Q: The target is a tail fiber assembly protein from Pseudomonadota, with this sequence: MTQYQLTSENFVYRFRDGVRTTIPLVDPGPALPPNPDAIEYRAWLAAGGVPLPAELRPAAEIAAGLRGALAAEYRRRIQVIAAGYPLSERESWPVQTEEARALESDPAAATPWIDAAALARGLDRLVLADRIRAKDDAYRQVHGLLTGTRQRIEDQIDAAADDAAALSQIDVAAGWPQAPV

The starting design is a 75-residue minibinder: RYNIMRFTFWAKDGNVLTIEMDKGSKIPTITSSDGKVTRIDVEELLAQVDKPDFIVQEQYRSVVKIELEDMVKNM

The two are predicted to dock like this:
Amino acid sequence: MTQYQLTSENFVYRFRDGVRTTIPLVDPGPALPPNPDAIEYRAWLAAGGVPLPAELRPAAEIAAGLRGALAAEYRRRIQVIAAGYPLSERESWPVQTEEARALESDPAAATPWIDAAALARGLDRLVLADRIRAKDDAYRQVHGLLTGTRQRIEDQIDAAADDAAALSQIDVAAGWPQAPV
Amino acid sequence: RYNIMRFTFWAKDGNVLTIEMDKGSKIPTITSSDGKVTRIDVEELLAQVDKPDFIVQEQYRSVVKIELEDMVKNM
């Protein structure tokens, strides 16, 4: 009636009385008692028990998990660079950058947003425009790096196709650009 | 061949948490060794698992995440 099954991770399943119990095999540390379920499992092994082998995970499940984890990693990193744009300022950012870019090619360009903000801050109009462009350039560079990194890992997942072993080698946390200082 | 999914792990505060969910449900019951009982949407719980302040000891984070993902598949 009691049966155990291995997994590809450091835990096993116990099947008993209609319940599947996940039993981590890593201990909680010396200050806490060992997992009683893990003790029972090890005693069952010592008594000659033979667990069922780990199920082969379908490649489609592995790929779906990788894509989900990748999306979460990308979203987290995008949210970090978006934190520099409070909600109240996000709607005006395209206007700010459009005016600042126009000044690069036409010093006489109308810049009503920049003119008002520079006046209020006590800044030279061209100094503010330079700061806006520098912030936008840094954002575009990081956003491009993050998006390109996500796309590279998506390409790895696609190239691995139906190969569960190849999919299992893909690390969605690898190769991301470092955060700017 | 099973209708209930269960796992037990150690929280950072030293309490033992047991998560138990009937297959087809989306709201597991979390029971703490101090007697506290919590019910929370499994998808909401999964959304929290990667946050640094999530309640599990670090050595269990990956197992908890794997099993929450599996619970989502079995809703």

Where do the two meet?

A: The binder's first strand pairs with the target backbone from Gly18 to Thr22. Its second helix lies across target Phe11, Tyr13, Pro24 and Val26, and binder Glu67 and Asp70 form salt bridges with target Arg20. Binder Trp10 reaches a target loop containing Pro28, Leu32 and Asn35. All structures and outcomes here are computed predictions, untested by experiment.

Q: With the start as the baseline, what does Phe9Val do? That first-strand phenylalanine has no consistent contact with the target.

A: It scores above the start and becomes the baseline. Val9 only grazes target Pro24, so the contacts do not explain the gain. Valine's preference for strands may contribute.

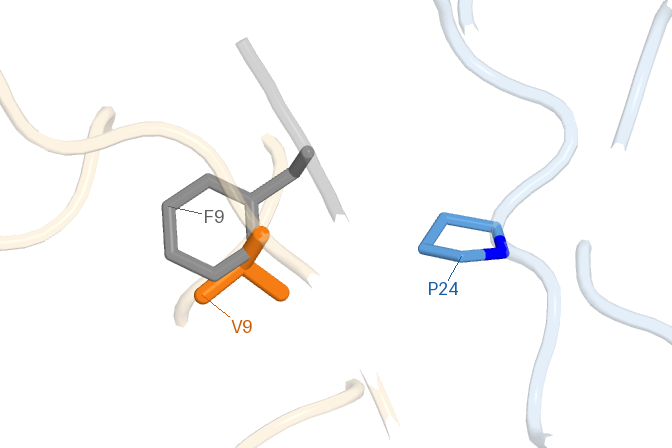
Phe9Val beside target Pro24, with the old side chain in gray, the new one in orange and the target in blue. In every panel, a dashed line is a polar contact in that particular model; a bond that most other predictions lack is treated as absent in the text.

Q: What about Ile4Tyr+Val63Trp? Ile4 pairs with the backbone of target Gly18 and Arg20 and rests on Val19, while Val63, in the helix, touches target Phe11.

A: That is a large predicted loss, and the baseline stands. Tyr4 keeps target Val19 and Arg20 but loses the backbone bond to Gly18. Trp63 leaves target Phe11 for Thr22 and Pro24. The larger rings may crowd a close fit, though either substitution could be responsible.

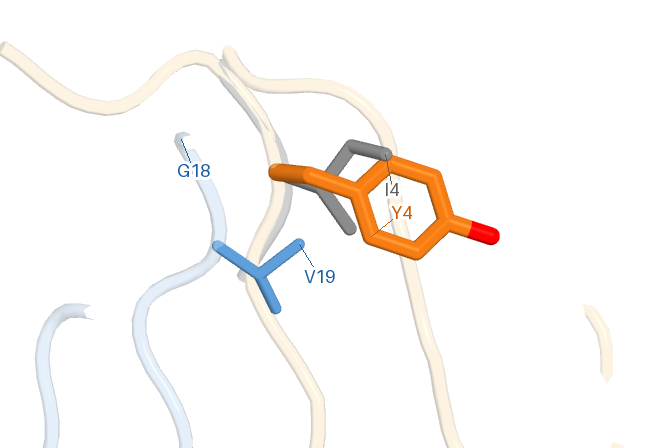
Ile4Tyr with target Gly18 and Val19.

Q: How does Ile4Thr+Gln59Lys fare? It changes the same strand residue over target Val19, plus a helix glutamine that touches target Val26 and hydrogen-bonds to the Asp27 backbone.

A: It scores level with the baseline and is not kept. Thr4 preserves isoleucine's contacts, perhaps because both are compact, beta-branched residues suited to a strand. Lys59 retains glutamine's partners and adds target Pro28, with no net benefit.

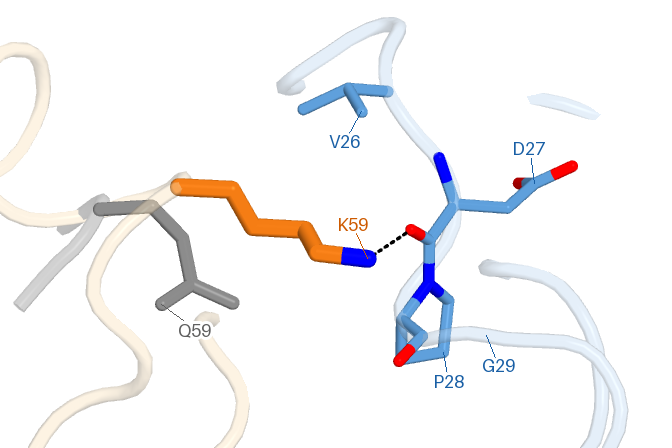
Gln59Lys with target Val26, Asp27, Pro28 and Gly29.

Q: And Gln57Lys+Glu67Leu? Gln57, in a loop, bonds to the backbone of target Gly29. Glu67 lies against target Phe11, hydrogen-bonds to Tyr13 and Thr22, and pairs with the charge of Arg20.

A: The combination is predicted to weaken binding and is dropped. Lys57 trades its bond for contact with target Leu32. Leu67 sits against target Phe11, Thr22 and Pro24, but its side chain can form neither hydrogen bonds nor a salt bridge. Losing those is a plausible cause, although the substitutions are not separated.

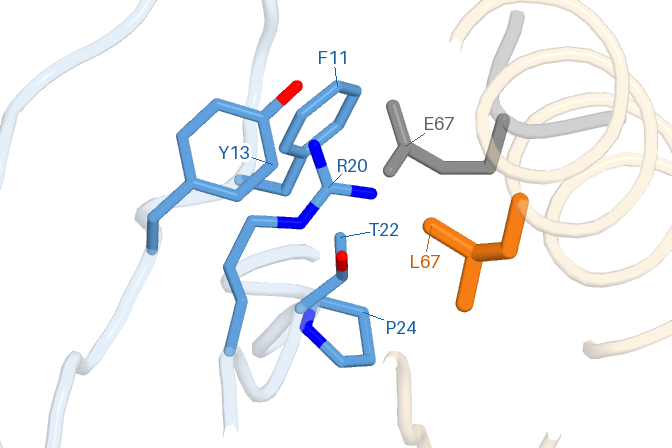
Glu67Leu among target Phe11, Tyr13, Arg20, Thr22 and Pro24.

Q: What happens with Arg6Lys+Trp10Tyr, both in the first strand? Arg6 touches target Val19 and pairs with the backbone of Arg20 and Thr22. Trp10 leans on target Pro28, Leu32 and Asn35.

A: The prediction is essentially unchanged, so the baseline stays. Lys6 does what arginine does, as expected where the bonds come from the backbone. Tyr10 keeps the loop contacts and adds hydrogen bonds to the backbone of target Pro33, Pro34 and Asn35. Such bonds may gain little when they merely replace bonds to water.

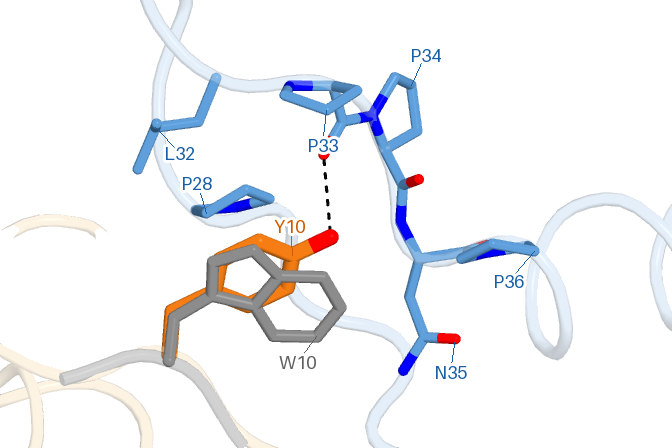
Trp10Tyr against target Pro28 and the stretch from Leu32 to Pro36.

Q: What of Tyr2Ile+Ile66Arg? Tyr2, in the opening loop, covers target Phe15, Gly18, Val19 and Arg20, and hydrogen-bonds to that arginine. Ile66, in the helix, touches target Glu9 and Phe11.

A: This design scores below the baseline and is set aside. Ile2 reaches only target Phe15 and Arg20. Arg66 stays on target Phe11 and gains a salt bridge to Glu9, but also approaches the like charge of target Arg57. Reduced coverage, repulsion or both could explain the loss.

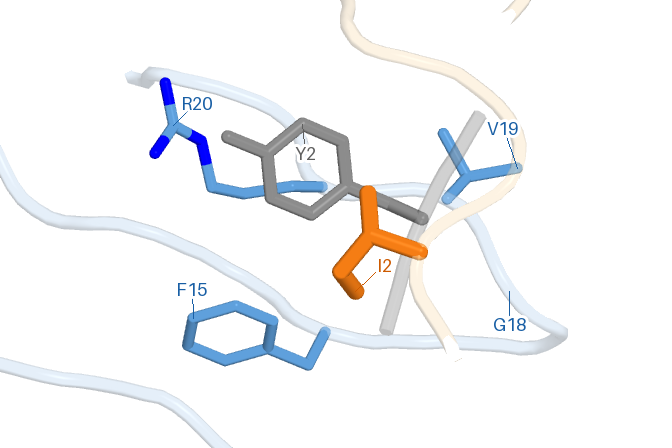
Tyr2Ile with target Phe15, Gly18, Val19 and Arg20.

Q: Suppose the only substitution is Tyr2Phe, which takes the hydroxyl off the ring lying on that same patch?

A: Predicted binding holds steady, and tyrosine remains. Phe2 still covers target Phe15, Val19 and Arg20, without the Gly18 contact or the hydrogen bond to Arg20. Both therefore seem dispensable while the ring is present.

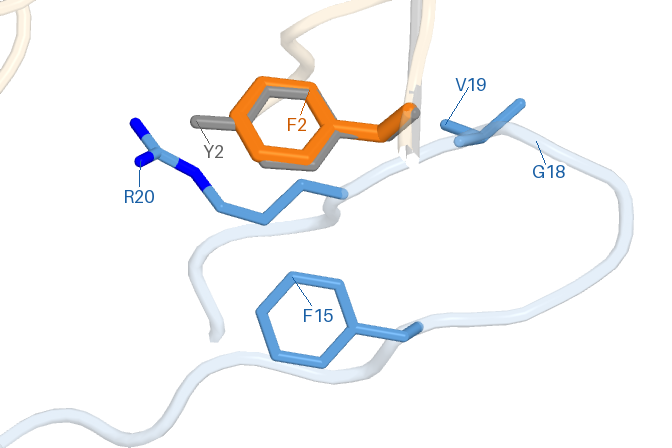
Tyr2Phe with target Phe15, Gly18, Val19 and Arg20.

Q: How about Phe7Tyr+Gln59Asn? Phe7, in the first strand, rests on target Thr22, and Gln59 meets target Val26 and the Asp27 backbone.

A: The result is a predicted loss, so neither is kept. Both new residues retain their predecessors' contacts, which leaves no direct explanation. Nearby, however, binder Gln57 and Tyr60 lose hydrogen bonds to the target backbone at Val26, Asp27 and Gly29. Either substitution might shift how the helix sits against that loop.

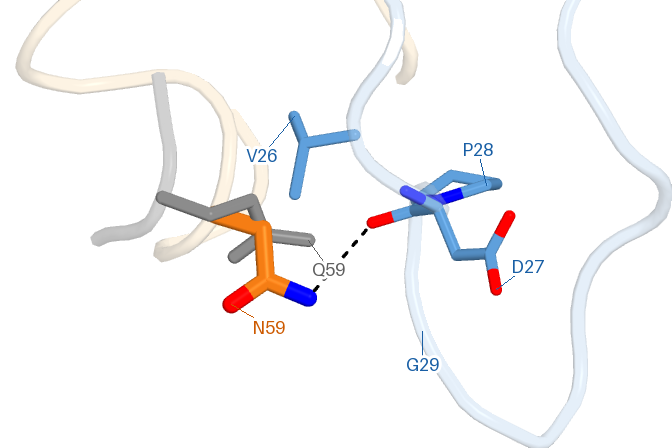
Gln59Asn with target Val26, Asp27, Pro28 and Gly29.

Q: What does Arg6Asn+Phe7Ile do? These strand neighbours lie on target Val19 and Thr22, respectively.

A: It is predicted to strengthen binding, and both substitutions join Phe9Val in the baseline. Asn6 keeps the backbone pairing and exchanges target Val19 for contact and a hydrogen bond with Thr21. Ile7 touches target Pro24 as well as Thr22, and binder Thr8 gains a backbone hydrogen bond to target Asn35. The strand may fit more closely, but this design alone cannot assign the credit.

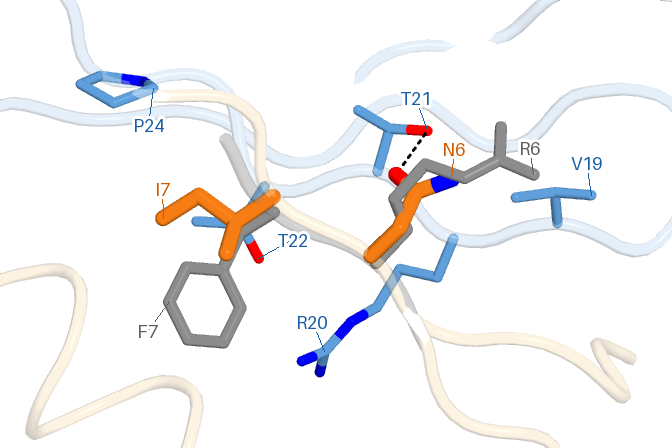
Arg6Asn+Phe7Ile along target Val19, Arg20, Thr21, Thr22 and Pro24.

Q: And Ile7Lys, replacing the isoleucine now against target Thr22 and Pro24?

A: It scores far below the baseline, so Ile7 stays. The binder has no reliable predicted placement, and new contacts cannot be read. A likely reason is that lysine brings a charge into a sheltered spot better suited to a nonpolar side chain.

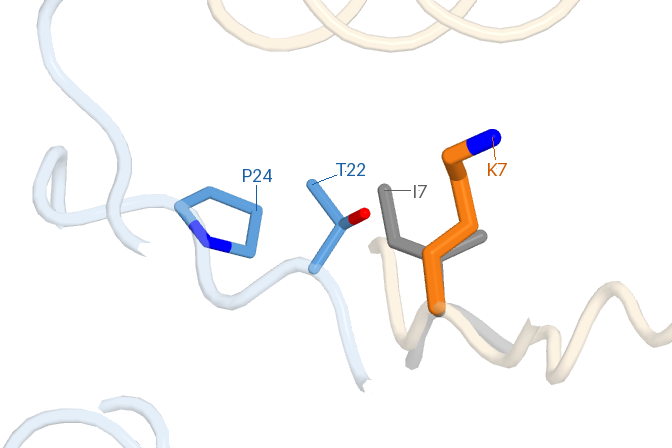
Ile7Lys with target Thr22 and Pro24.

Q: What about Asn6Arg+Trp10Tyr? Asn6 bonds to target Thr21, while Trp10 now touches target Leu32 and Pro33 and bonds to the Pro33 backbone.

A: There is no clear predicted gain or loss, and the baseline holds. Arg6 keeps the strand pairing and touches target Val19 and Thr21, though it comes near the like charge of target Arg14. Tyr10 lies on target Pro28 and Leu32 and preserves the Pro33 bond. Either aromatic residue appears to suit this proline-rich loop.

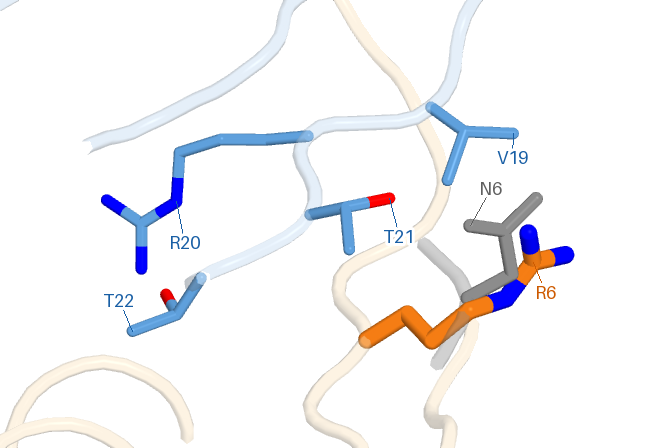
Asn6Arg with target Val19, Arg20, Thr21 and Thr22.

Q: What does Asn6Arg do on its own, given asparagine's hydrogen bond to target Thr21?

A: It scores about the same as the baseline, which keeps Asn6. Arginine gives up that bond but touches target Val19 and Thr21, with the backbone pairing intact. Since restoring arginine costs nothing evident, the earlier gain from Arg6Asn+Phe7Ile probably comes mainly from Ile7.

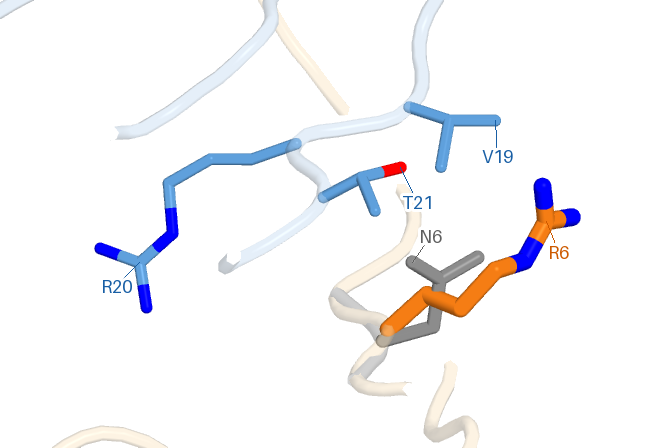
Asn6Arg with target Val19, Arg20 and Thr21, the old binder overlaid on the new pose.

Q: How does Asp70Glu compare? This helix aspartate has a salt bridge to target Arg20 and a hydrogen bond to Tyr13.

A: The two designs score alike, and aspartate stays. Glu70 keeps the salt bridge and loses the bond to target Tyr13, suggesting that either length of acidic side chain can serve here.

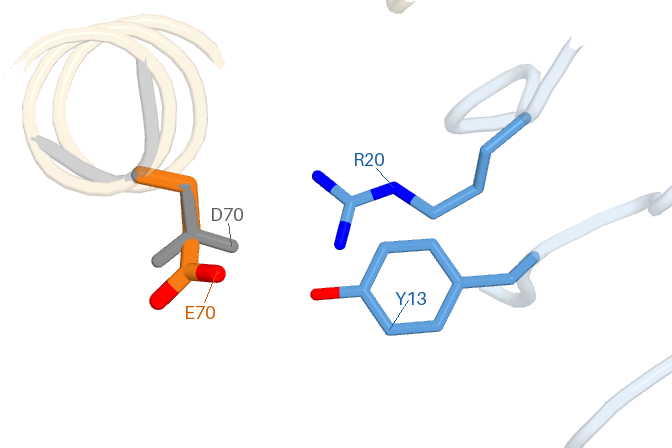
Asp70Glu with target Tyr13 and Arg20, the old binder overlaid on the new pose.

Q: And Trp10Tyr+Val16Leu? Trp10 sits on target Leu32 and Pro33, while Val16, in the second strand, makes no lasting contact with the target.

A: This pair brings a predicted gain and becomes the baseline. Tyr10 touches target Pro28 and Leu32 and bonds to the Pro33 backbone, and the longer Leu16 reaches target Pro36. Because earlier designs containing Trp10Tyr score level, leucine's new nonpolar contact is the likelier cause, though Val16Leu is not assessed alone.

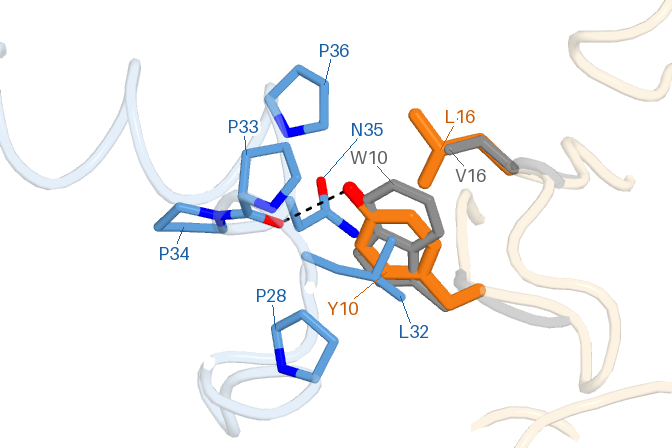
Trp10Tyr+Val16Leu with target Pro28 and Leu32 through Pro36, the old binder overlaid on the new pose.

Q: What does Tyr2Phe do on this baseline? Tyr2 still covers target Phe15, Gly18, Val19 and Arg20, now without the hydrogen bond.

A: It again leaves predicted binding about where it is, and is not adopted. Phe2 loses only the contact with target Gly18, supporting the idea that the hydroxyl adds little.

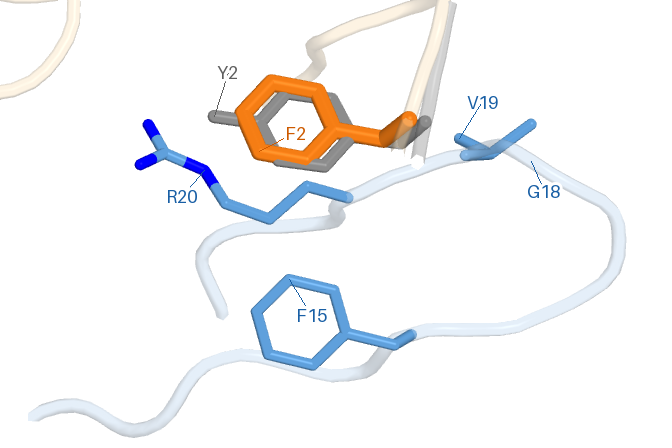
Tyr2Phe beside target Phe15, Gly18, Val19 and Arg20.

Q: What about Pro52Lys? That proline is in a binder loop with no regular partner on the target.

A: The design scores on a par with the baseline, so proline remains. Lys52 finds no steady partner either, and its place outside the interface probably explains the tolerance.

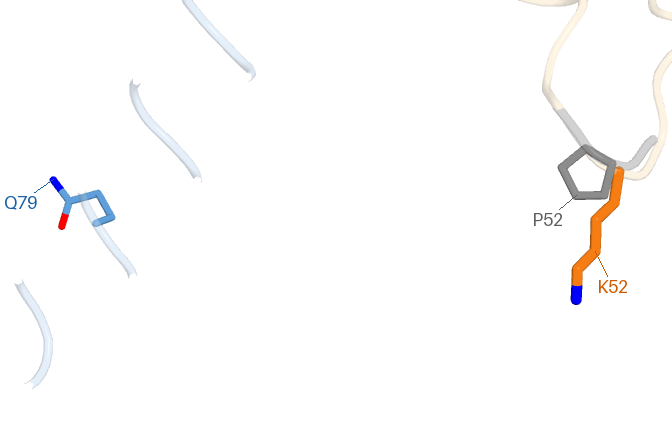
Pro52Lys with target Gln79.

Q: How does Arg1Gln+Ile66Lys fare? Arg1 just brushes target Gly18, and Ile66 rests on target Phe11.

A: It makes no appreciable difference to the prediction and is not carried forward. Gln1 is as marginal as arginine. Lys66 stays on target Phe11 and adds a hydrogen bond to Tyr13, so the nonpolar stem of lysine may stand in for isoleucine.

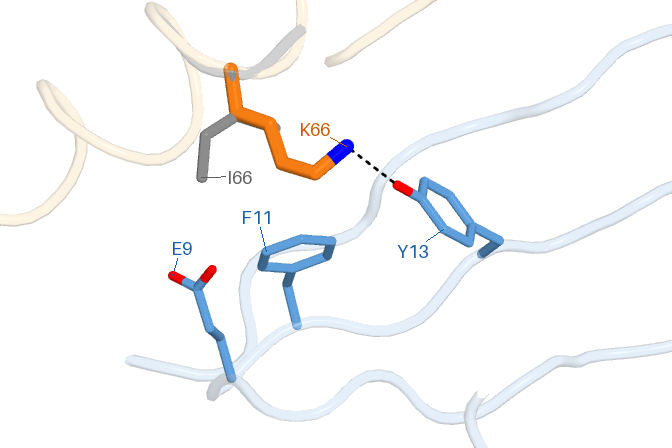
Ile66Lys with target Glu9, Phe11 and Tyr13.

Q: And Glu58Tyr+Tyr60Arg, both in the helix? Glu58 has no stable target contact, whereas Tyr60 lies on target Pro24 and Val26 and bonds to the Val26 backbone.

A: The pair is predicted to weaken binding greatly, and the baseline is retained. No trustworthy arrangement of the complex emerges, so the new contacts are unknown. Replacing a ring on a nonpolar patch with a charged side chain is a plausible cause, but Glu58Tyr may contribute.

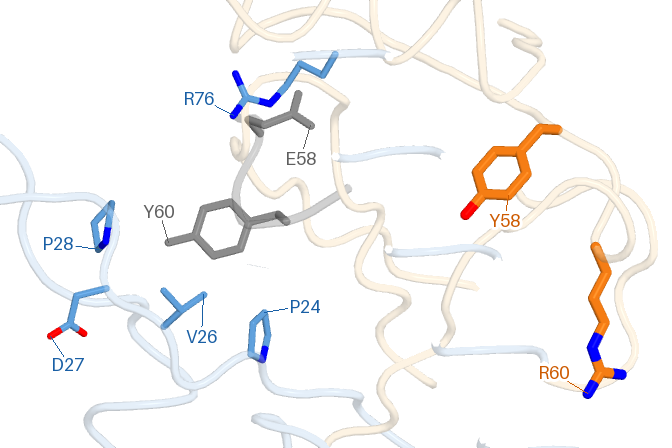
Glu58Tyr+Tyr60Arg with target Pro24, Val26, Asp27, Pro28 and Arg76, the variant overlaid on the earlier design's pose.

Q: Which design ranks highest overall?

A: The one carrying Arg6Asn+Phe7Ile+Phe9Val+Trp10Tyr+Val16Leu. It scores far above the start, and its interface is predicted with confidence.

Its sequence is: RYNIMNITVYAKDGNLLTIEMDKGSKIPTITSSDGKVTRIDVEELLAQVDKPDFIVQEQYRSVVKIELEDMVKNM

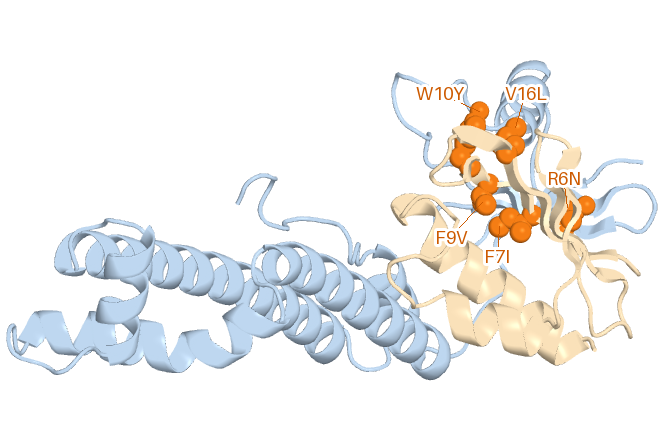
The final complex, with the target in pale blue, the binder in pale orange and the side chains that differ from the start as orange spheres.

Q: What does this target want from a binder?

A: The predictions favor a strand paired with target Gly18 to Thr22 through the backbone of binder positions 3, 4 and 6. Along the binder, position 4 accepts isoleucine or threonine, and position 6 asparagine, arginine or lysine. Position 7 is more selective, doing best with isoleucine by target Thr22 and Pro24, and position 9 prefers valine to phenylalanine.

Around that strand, they favor rings at binder position 2, over target Phe15, and position 10, against the proline-rich loop, probably helped by binder Leu16 reaching target Pro36. In the helix, the favored design keeps Tyr60 on target Pro24 and Val26, a small Val63 and an Ile66 on target Phe11, and acidic residues at 67 and 70 facing target Arg20. Lysine is tolerated at binder position 66.

The clearest thing to avoid is lysine at binder position 7. Bulky rings at 4 and 63, arginine at 60 and leucine at 67 are also suspect, as are Tyr2Ile+Ile66Arg and Phe7Tyr+Gln59Asn, though all that evidence comes from paired substitutions. Extra hydrogen bonds do not reliably bring a predicted gain here, and well-fitted nonpolar side chains seem to matter more.